Designing an antibody Fv against ribosomal protein bS16

The target is bacterial small ribosomal subunit protein bS16: MAVRIRFARHGRKKSPFYRLVVADSRSPRDGKFIELIGTYNPMTDPAELKVNEERALYWLKQGATPSDTARAVLKKTGVWEKFEAEKA

The starting Fv, numbered sequentially along each chain: VH: QVQLVQSGAEMKKPGSSVKVSCKASGGIFNNLNYDWVRQAPGQGLEWMGGIFPGYGTTKYAEKFQGRLTITADRATNTAYMELSSLRFEDTAIYYCARGKLSYPWSSDLAYWGQGTLVTVSS VL: DIVMTQSPLSLPVTPGEPASISCRSNQSLLDSNGAGSFNWYLQRPGQSPQVLIYFQELLAPGVPDRFSGSGSGTDFTLKISRVEAEDVGVYYCMQDTHSLVTFGPGTKVDIK

Co-folded model of the target and the binder:
């Protein structure tokens, strides 16, 4: 059983809102999740991108596998580089 | 509502320079990336460079190093590009585009200006 | 240098049917050394480009959900589940994973 870090879409048609979640790999993408660790709201200007660094680092260290999209966002926020540095 | 309004069309001779403006309204200016993208007639999109006005930092495609200068005026919320030593092949529509993410070097190009036609002819 | 290709370069479509556009890079874009994103843009005839998709798969505001994006590494795909007449134009993929921005050559989508 694998634990994933991925985006789940919420919001209305043409008005998306995204949650960065930790979930069991068997869970539907937009279904149940273990923990909410961030949000991406593209409807604001500037877009609002929030990541809980402490919780993201915890799950990464526990072996959670981010999607390529989640990894890209974690890199933008600096969390991925911190995880890589602490792993070394 | 974010709007990017560019200066008008330009007719230029080879060897001269052109300066195109991009005035931003309806949003914040300083902490978002502004990029310049051109499109020659019948061709695809070509990224030229960008600026993050909050830090004043710039990046340029290697092809334009030495001839392209990108600046920003925070008092008027206007980004500029200046392309020198113009050649016939620089004839293109020049677009400015602004991001939505407040990170340097995050060129997500969310909003686009109307474009500025620059024609280089003798 | 990152080189991006698109396939097909010209895509005639019938309204109501699905369409798919591929973009391929000569280098892996989203591995441990990349720090950016992969986006899709539509340029309708006579208009400025508009963003459709950020970060490989996240829809931009105002974009209908018949558009979807996927892919990683060197291969990326834009899909339209049911093409509508307003979907004609040139589709560009774009990356900014290596501090510089690169567009694909474009895929022209036309009604048959």
């Amino acid at each position: 059983m694998a634990v994933r870090i991925r985006f789940a879409r919420h919001g209305r048609k043409k008005s998306p809102f995204y949650r960065l979640v930790v979930a069991d790999s068997r869970s539907p993408r937009d279904g149940k999740f273990i923990e909410l660790i961030g949000t991406y709201n593209p409807m604001t200007d500037p877009a609002e991108l929030k990541v809980n660094e402490e919780r993201a680092l915890y799950w990464l260290k526990q072996g959670a596998t981010p999607s390529d999209t989640a990894r890209a966002v974690l890199k933008k926020t600096g969390v991925w580089e911190k995880f890589e540095a602490e792993k070394a | 509502q974010v709007q990017l309004v560019q200066s008008g069309a330009e007719m230029k001779k080879p060897g001269s320079s052109v300066k195109v403006s991009c005035k931003a309204s309806g949003g914040i200016f300083n902490n978002l990336n502004y990029d310049w993208v051109r499109q020659a007639p019948g061709q695809g999109l070509e990224w030229m460079g960008g600026i993050f006005p909050g830090y004043g930092t710039t990046k340029y495609a290697e092809k334009f190093q030495g001839r392209l200068t990108i600046t920003a005026d925070r008092a008027t919320n206007t980004a500029y590009m200046e392309l020198s030593s113009l050649r016939f092949e620089d004839t293109a529509i020049y677009y400015c585009a602004r991001g939505k993410l407040s990170y340097p070097w995050s060129s997500d190009l969310a909003y686009w200006g109307q474009g500025t036609l620059v024609t280089v002819s003798s | 240098d990152i080189v991006m290709t698109q396939s097909p370069l010209s895509l005639p479509v019938t309204p109501g049917e699905p369409a798919s556009i591929s973009c391929r890079s000569n280098q892996s874009l989203l591995d441990s050394n990349g720090a950016g994103s992969f986006n899709w843009y539509l340029q309708r005839p006579g208009q400025s480009p508009q963003v459709l998709i950020y970060f490989q798969e996240l829809l931009a505001p105002g974009v209908p959900d018949r558009f979807s994006g996927s892919g990683s590494g060197t291969d990326f795909t834009l899909k339209i589940s049911r093409v509508e007449a307003e979907d004609v134009g040139v589709y560009y993929c774009m990356q900014d994973t290596h501090s510089l921005v690169t567009f694909g050559p474009g895929t022209k989508v036309d009604i048959k």

All structures and outcomes here come from comparing computed predictions, and none is measured.

1. Is the light-chain L58P variant a gain or a loss for binding, in your view? Result: Seemingly a large loss in predicted binding. The leucine, in CDR-L2, nestles against target F7, Y18, Y40 and T69, and with proline the Fv cannot be placed reliably. Proline probably covers less of this aromatic patch and may distort the loop.

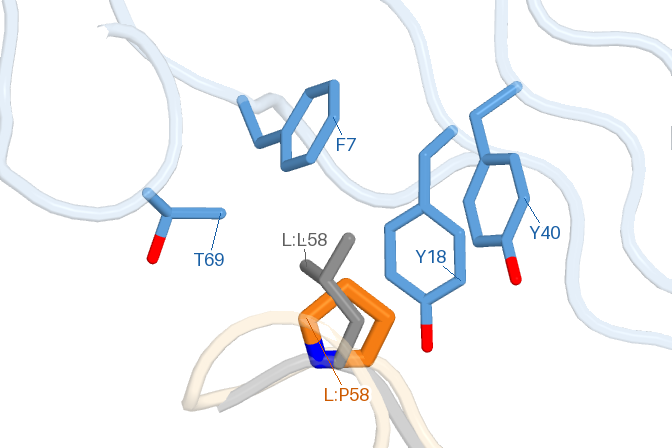
Light-chain L58P with target F7, Y18, Y40 and T69, showing the old side chain in gray, the new in orange and target residues in blue. Here and below, any dashes link polar atoms that lie close in one sampled model; the text follows the consensus of the predictions, so the two can differ.

2. Does heavy-chain R98Y strengthen or weaken the complex? Result: It weakens the modelled complex greatly. This CDR-H3 arginine forms a salt bridge with target D45. Tyrosine has no positive charge to offer, which may be why the variant finds no dependable binding position.

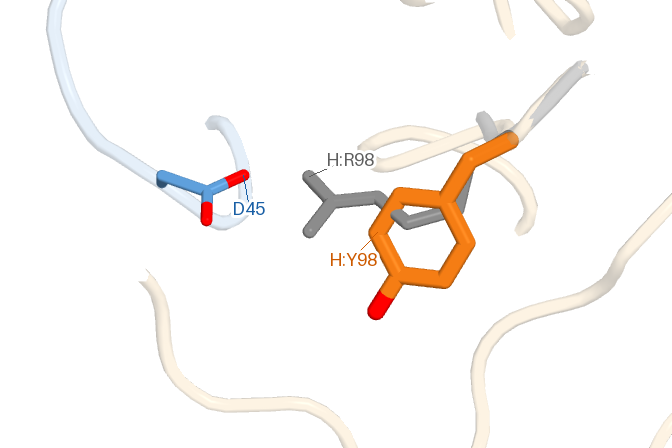
Heavy-chain R98Y with target D45, overlaid on the earlier pose.

3. Can I order heavy-chain R98H + light-chain L58M without worrying about losing binding? Result: No, predicted binding drops sharply. The docking becomes uncertain. Histidine, shorter and mostly neutral, is probably a poor partner for target D45, and methionine may fit the aromatic patch less well than leucine, but their effects cannot be separated.

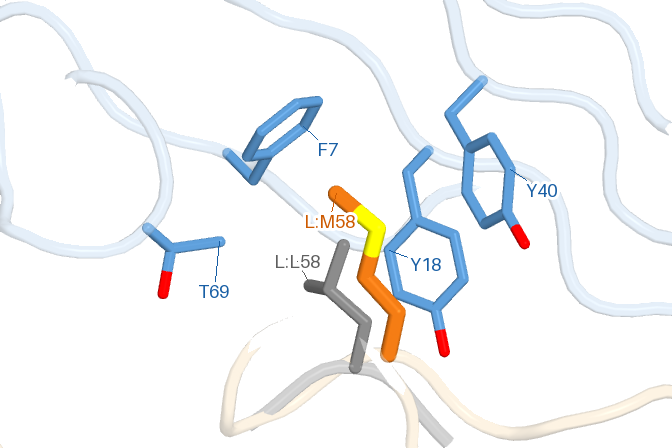
Light-chain L58M with target F7, Y18, Y40 and T69.

4. Would light-chain G34R+L58Y bind more weakly or more strongly than the working design? Result: Far more weakly, by prediction. No trustworthy arrangement emerges. The CDR-L1 glycine grazes target K75, so arginine could bring like charges together, while tyrosine could crowd the patch that the leucine occupies.

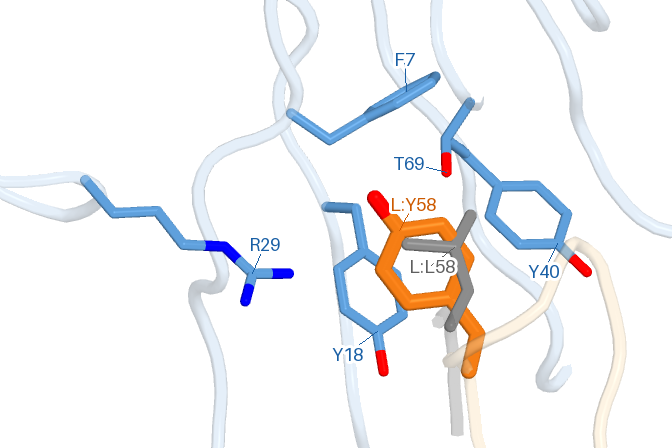
Light-chain L58Y with target F7, Y18, R29, Y40 and T69.

5. Would you call light-chain F55E a gain or a loss? Result: A large computed loss. The CDR-L2 phenylalanine lies against target A72, V73 and K76 and makes a backbone hydrogen bond to target T69. Glutamate leaves the binding mode unresolved, plausibly because a charge is costly to bury against this largely nonpolar helix surface.

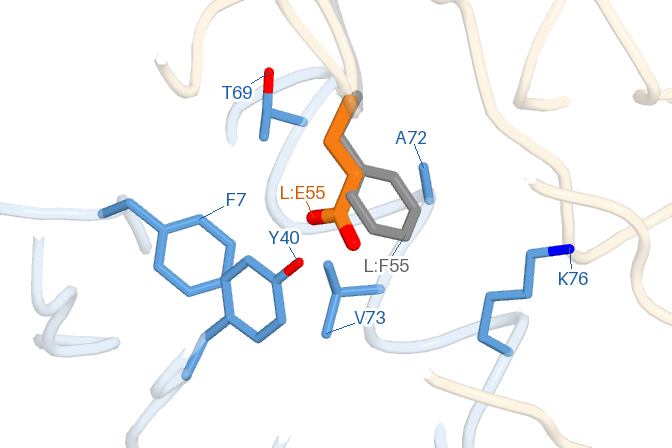
Light-chain F55E with target F7, Y40, T69, A72, V73 and K76, overlaid on the earlier pose.

6. Does light-chain F55A strengthen or weaken the complex? Result: It is predicted to weaken it severely. Alanine adds no charge, yet the Fv again has no reliable placement. This suggests that the ring's broad contact with the target helix matters in itself.

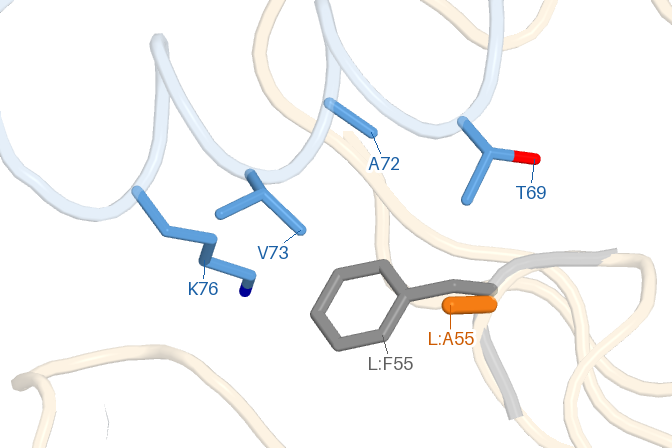
Light-chain F55A with target T69, A72, V73 and K76, overlaid on the earlier pose.

7. Can I order heavy-chain R98P + light-chain L30T+S32N without losing binding? Result: No, binding is expected to fall steeply. Proline cannot keep the salt bridge to target D45. In CDR-L1, the original leucine rests on target D68 and the serine's backbone bonds to target K75. The variant's geometry is too uncertain to show which change matters most.

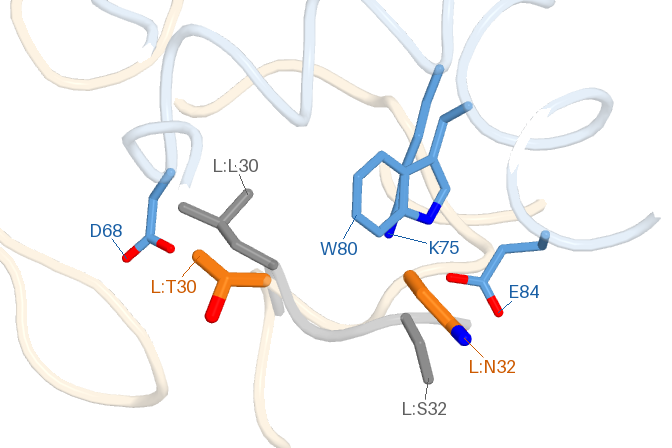
Light-chain L30T+S32N with target D68, K75, W80 and E84, overlaid on the earlier pose.

8. Would heavy-chain R98K + light-chain G36P+F55Y bind more weakly or more strongly? Result: Much more weakly, as modelled. No convincing complex forms. Lysine keeps the charge but may not reach target D45, tyrosine adds a hydroxyl by the target helix, and proline stiffens CDR-L1 where glycine brushes target A72 and K76. Any of these could be responsible.

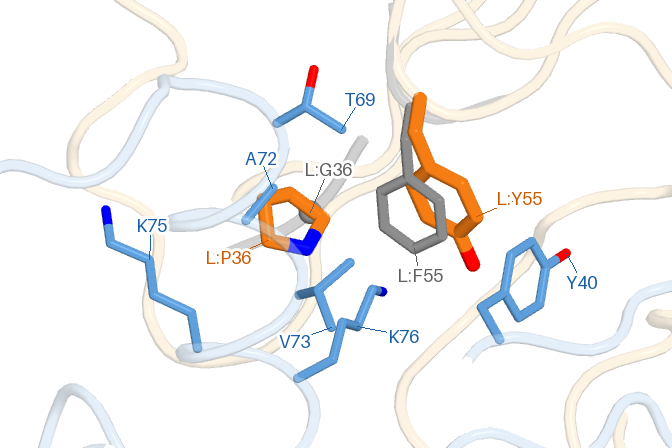
Light-chain G36P+F55Y with target Y40, T69, A72, V73, K75 and K76, overlaid on the earlier pose.

9. Is light-chain D31L a gain or a loss, in your view? Result: Seemingly neither; predicted binding is a wash. Both residues hydrogen-bond to target K75 through the CDR-L1 backbone, which probably makes the side chain less important. The starting Fv remains the working design.

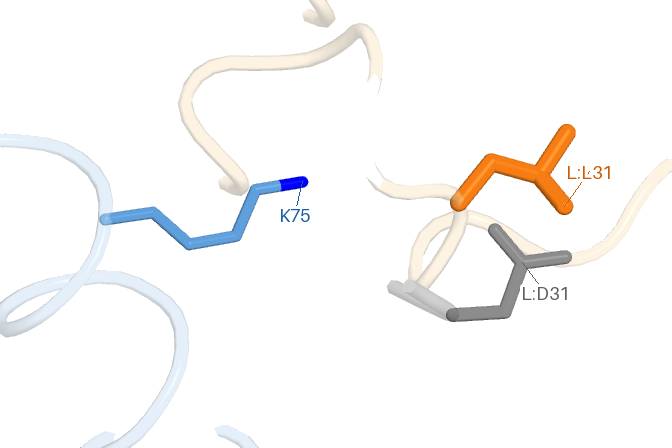
Light-chain D31L with target K75.

10. Does heavy-chain S102P strengthen or weaken the complex? Result: It strengthens the modelled complex. Serine only skims target P46, whereas proline settles against it. The ring likely adds nonpolar contact and may steady CDR-H3. This substitution enters the working design.

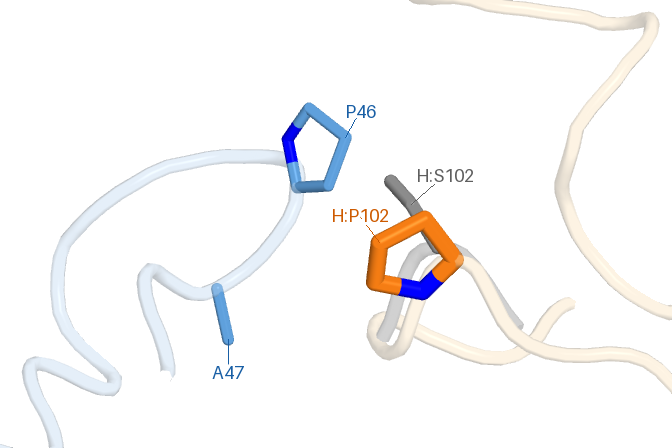
Heavy-chain S102P with target P46 and A47.

11. Can I order heavy-chain G54A+Y103L + light-chain Q56M without worrying about binding? Result: Yes, predicted binding improves. In CDR-H3, leucine leans on target K76 where tyrosine met target T77. In CDR-L2, methionine rests against target D68, while glutamine only grazed target D68 and T69. Heavy-chain position 54, in CDR-H2, has no lasting contact either way. Elsewhere, light-chain D65 gains a salt bridge to target R9. Closer packing may explain the gain, though no substitution is tested alone, and all three are carried forward.

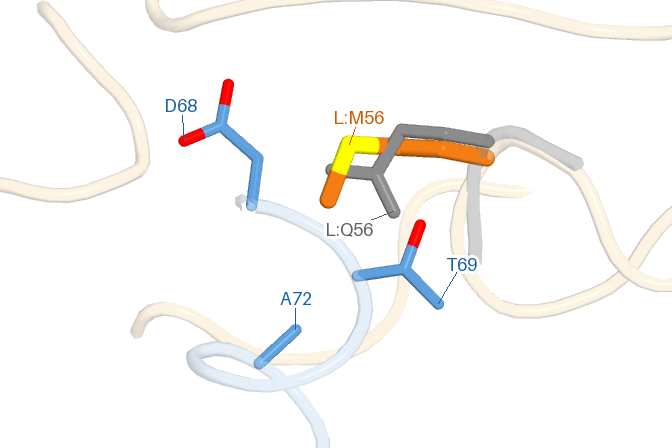
Light-chain Q56M with target D68, T69 and A72.

12. Would light-chain Y54V+L59Y bind more weakly or more strongly than the working design? Result: Probably neither; the predictions are roughly equal. Light-chain framework position 54 still just brushes target Y40, and position 59 in CDR-L2 keeps its backbone bond to target Y18. Heavy-chain W105 gains a backbone hydrogen bond to target K76, while light-chain D65 trades its salt bridge for contact with target K13. These shifts may cancel, and the pair is not kept.

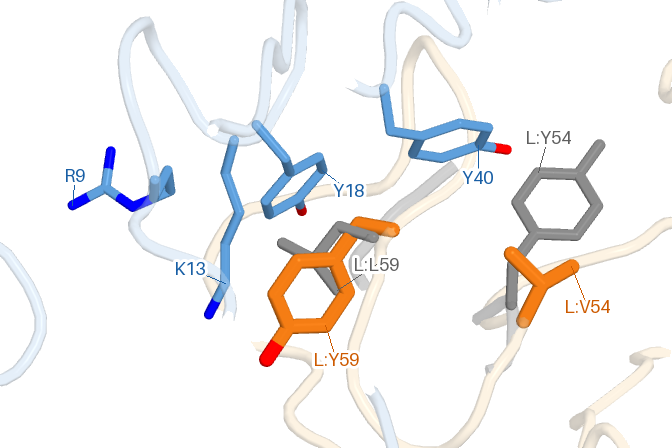
Light-chain Y54V+L59Y with target R9, K13, Y18 and Y40.

13. Would you call heavy-chain S106D a gain or a loss? Result: A large predicted loss. This CDR-H3 serine sits against target K76. Aspartate might seem a natural partner for lysine, yet the docking turns unreliable, and the contacts do not explain why. One possibility is repulsion from light-chain D96, which already pairs with that lysine.

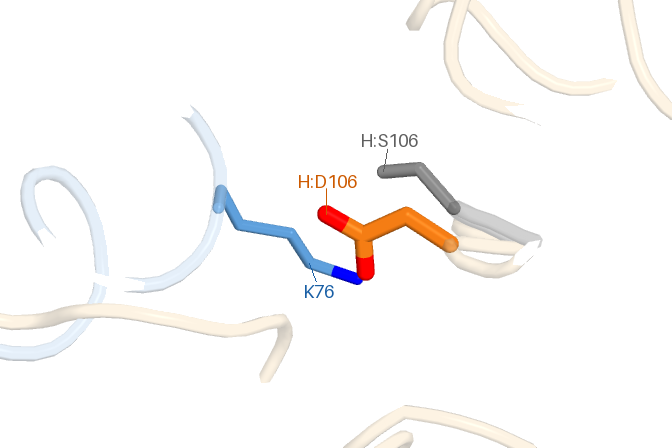
Heavy-chain S106D with target K76, overlaid on the earlier pose.

14. Does light-chain G36W+A60W strengthen or weaken the complex? Result: It weakens the computed complex greatly. Light-chain W36 presses on target K75 and K76 and forms a backbone bond to the latter, and heavy-chain K100 gains packing against target P42. However, light-chain W60 in CDR-L2 loses alanine's slight touch on target P16. Light-chain G62 and P64 also let go of target K14, and light-chain D65 of target R9. The added bulk may dislodge this edge of the interface.

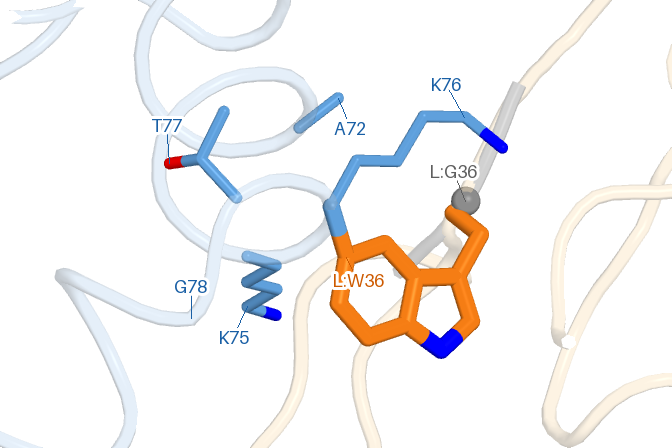
Light-chain G36W with target A72, K75, K76, T77 and G78.

15. Can I order light-chain G34S+Y54V without losing binding? Result: Yes, binding is expected to improve. Two glancing contacts become firm: serine makes a backbone hydrogen bond to target K75, and valine fits against target Y40. Backbone bonds also form from light-chain L30 to target K75 and from heavy-chain W105 to target K76, though heavy-chain K100 loses its packing against target A47. The same valine brought no gain in variant 12, so the serine or the combination may be what helps. Both join the working design.

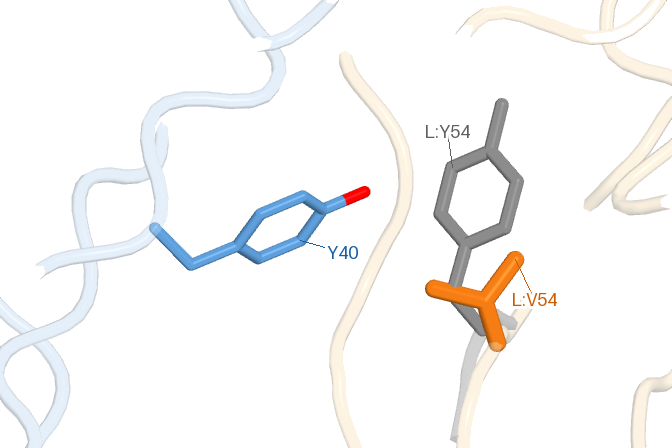
Light-chain Y54V with target Y40.

16. Would heavy-chain L32S + light-chain S34D+L58W bind more weakly or more strongly? Result: Far more weakly, by prediction. Tryptophan keeps the leucine's partners and adds target V73, and heavy-chain K100 regains its packing on target A47. But the CDR-H1 serine loses target P46, as do heavy-chain I28 and P102. The aspartate gives up the bond to target K75, and light-chain V54 leaves target Y40. These losses probably outweigh the gains, with no single substitution clearly at fault.

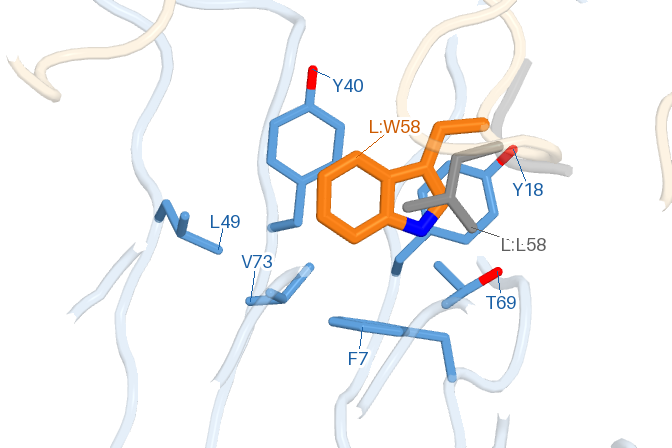
Light-chain L58W with target F7, Y18, Y40, L49, T69 and V73.

The best design overall is variant 15, which carries heavy-chain G54A+S102P+Y103L and light-chain G34S+Y54V+Q56M. Its interface is confidently modelled, and its predicted binding is far better than that of the starting Fv.

Its sequence is: VH: QVQLVQSGAEMKKPGSSVKVSCKASGGIFNNLNYDWVRQAPGQGLEWMGGIFPAYGTTKYAEKFQGRLTITADRATNTAYMELSSLRFEDTAIYYCARGKLPLPWSSDLAYWGQGTLVTVSS VL: DIVMTQSPLSLPVTPGEPASISCRSNQSLLDSNSAGSFNWYLQRPGQSPQVLIVFMELLAPGVPDRFSGSGSGTDFTLKISRVEAEDVGVYYCMQDTHSLVTFGPGTKVDIK

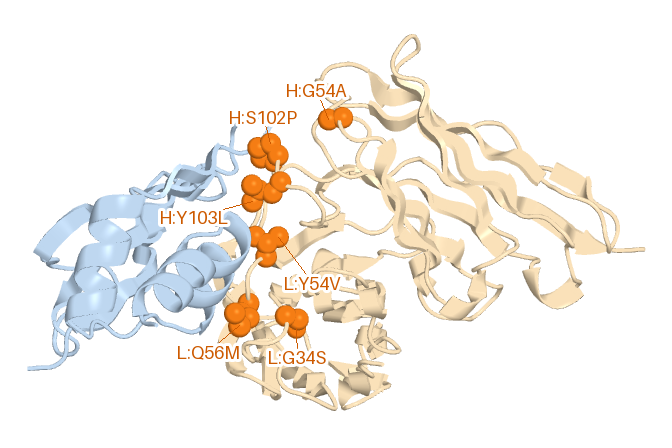
The whole final complex, with the target in pale blue, the binder in pale orange and side chains that differ from the start as orange spheres.

What does this target want from a binder? The predictions favor a nonpolar center in CDR-L2, with phenylalanine at light-chain 55 against the target helix and leucine at light-chain 58 against target F7, Y18 and Y40. They also favor arginine at heavy-chain 98, paired with target D45. Every variant that replaces one of these fares far worse, although the gentler replacements are only tried alongside other changes.

Around that center, the predictions favor nonpolar cover for target P46 from heavy-chain I28, L32 and P102, and backbone hydrogen bonds from CDR-L1 to target K75. Heavy-chain L103 and light-chain M56 and V54 add aliphatic contacts, and light-chain S34 offers a small residue beside target K75, but each is supported only as part of a group.

The predictions argue against proline at light-chain 58, a small or acidic residue at light-chain 55, aspartate at heavy-chain 106, and paired tryptophans at light-chain 36 and 60. A bulky side chain can gain contacts locally while the design loses others across the interface.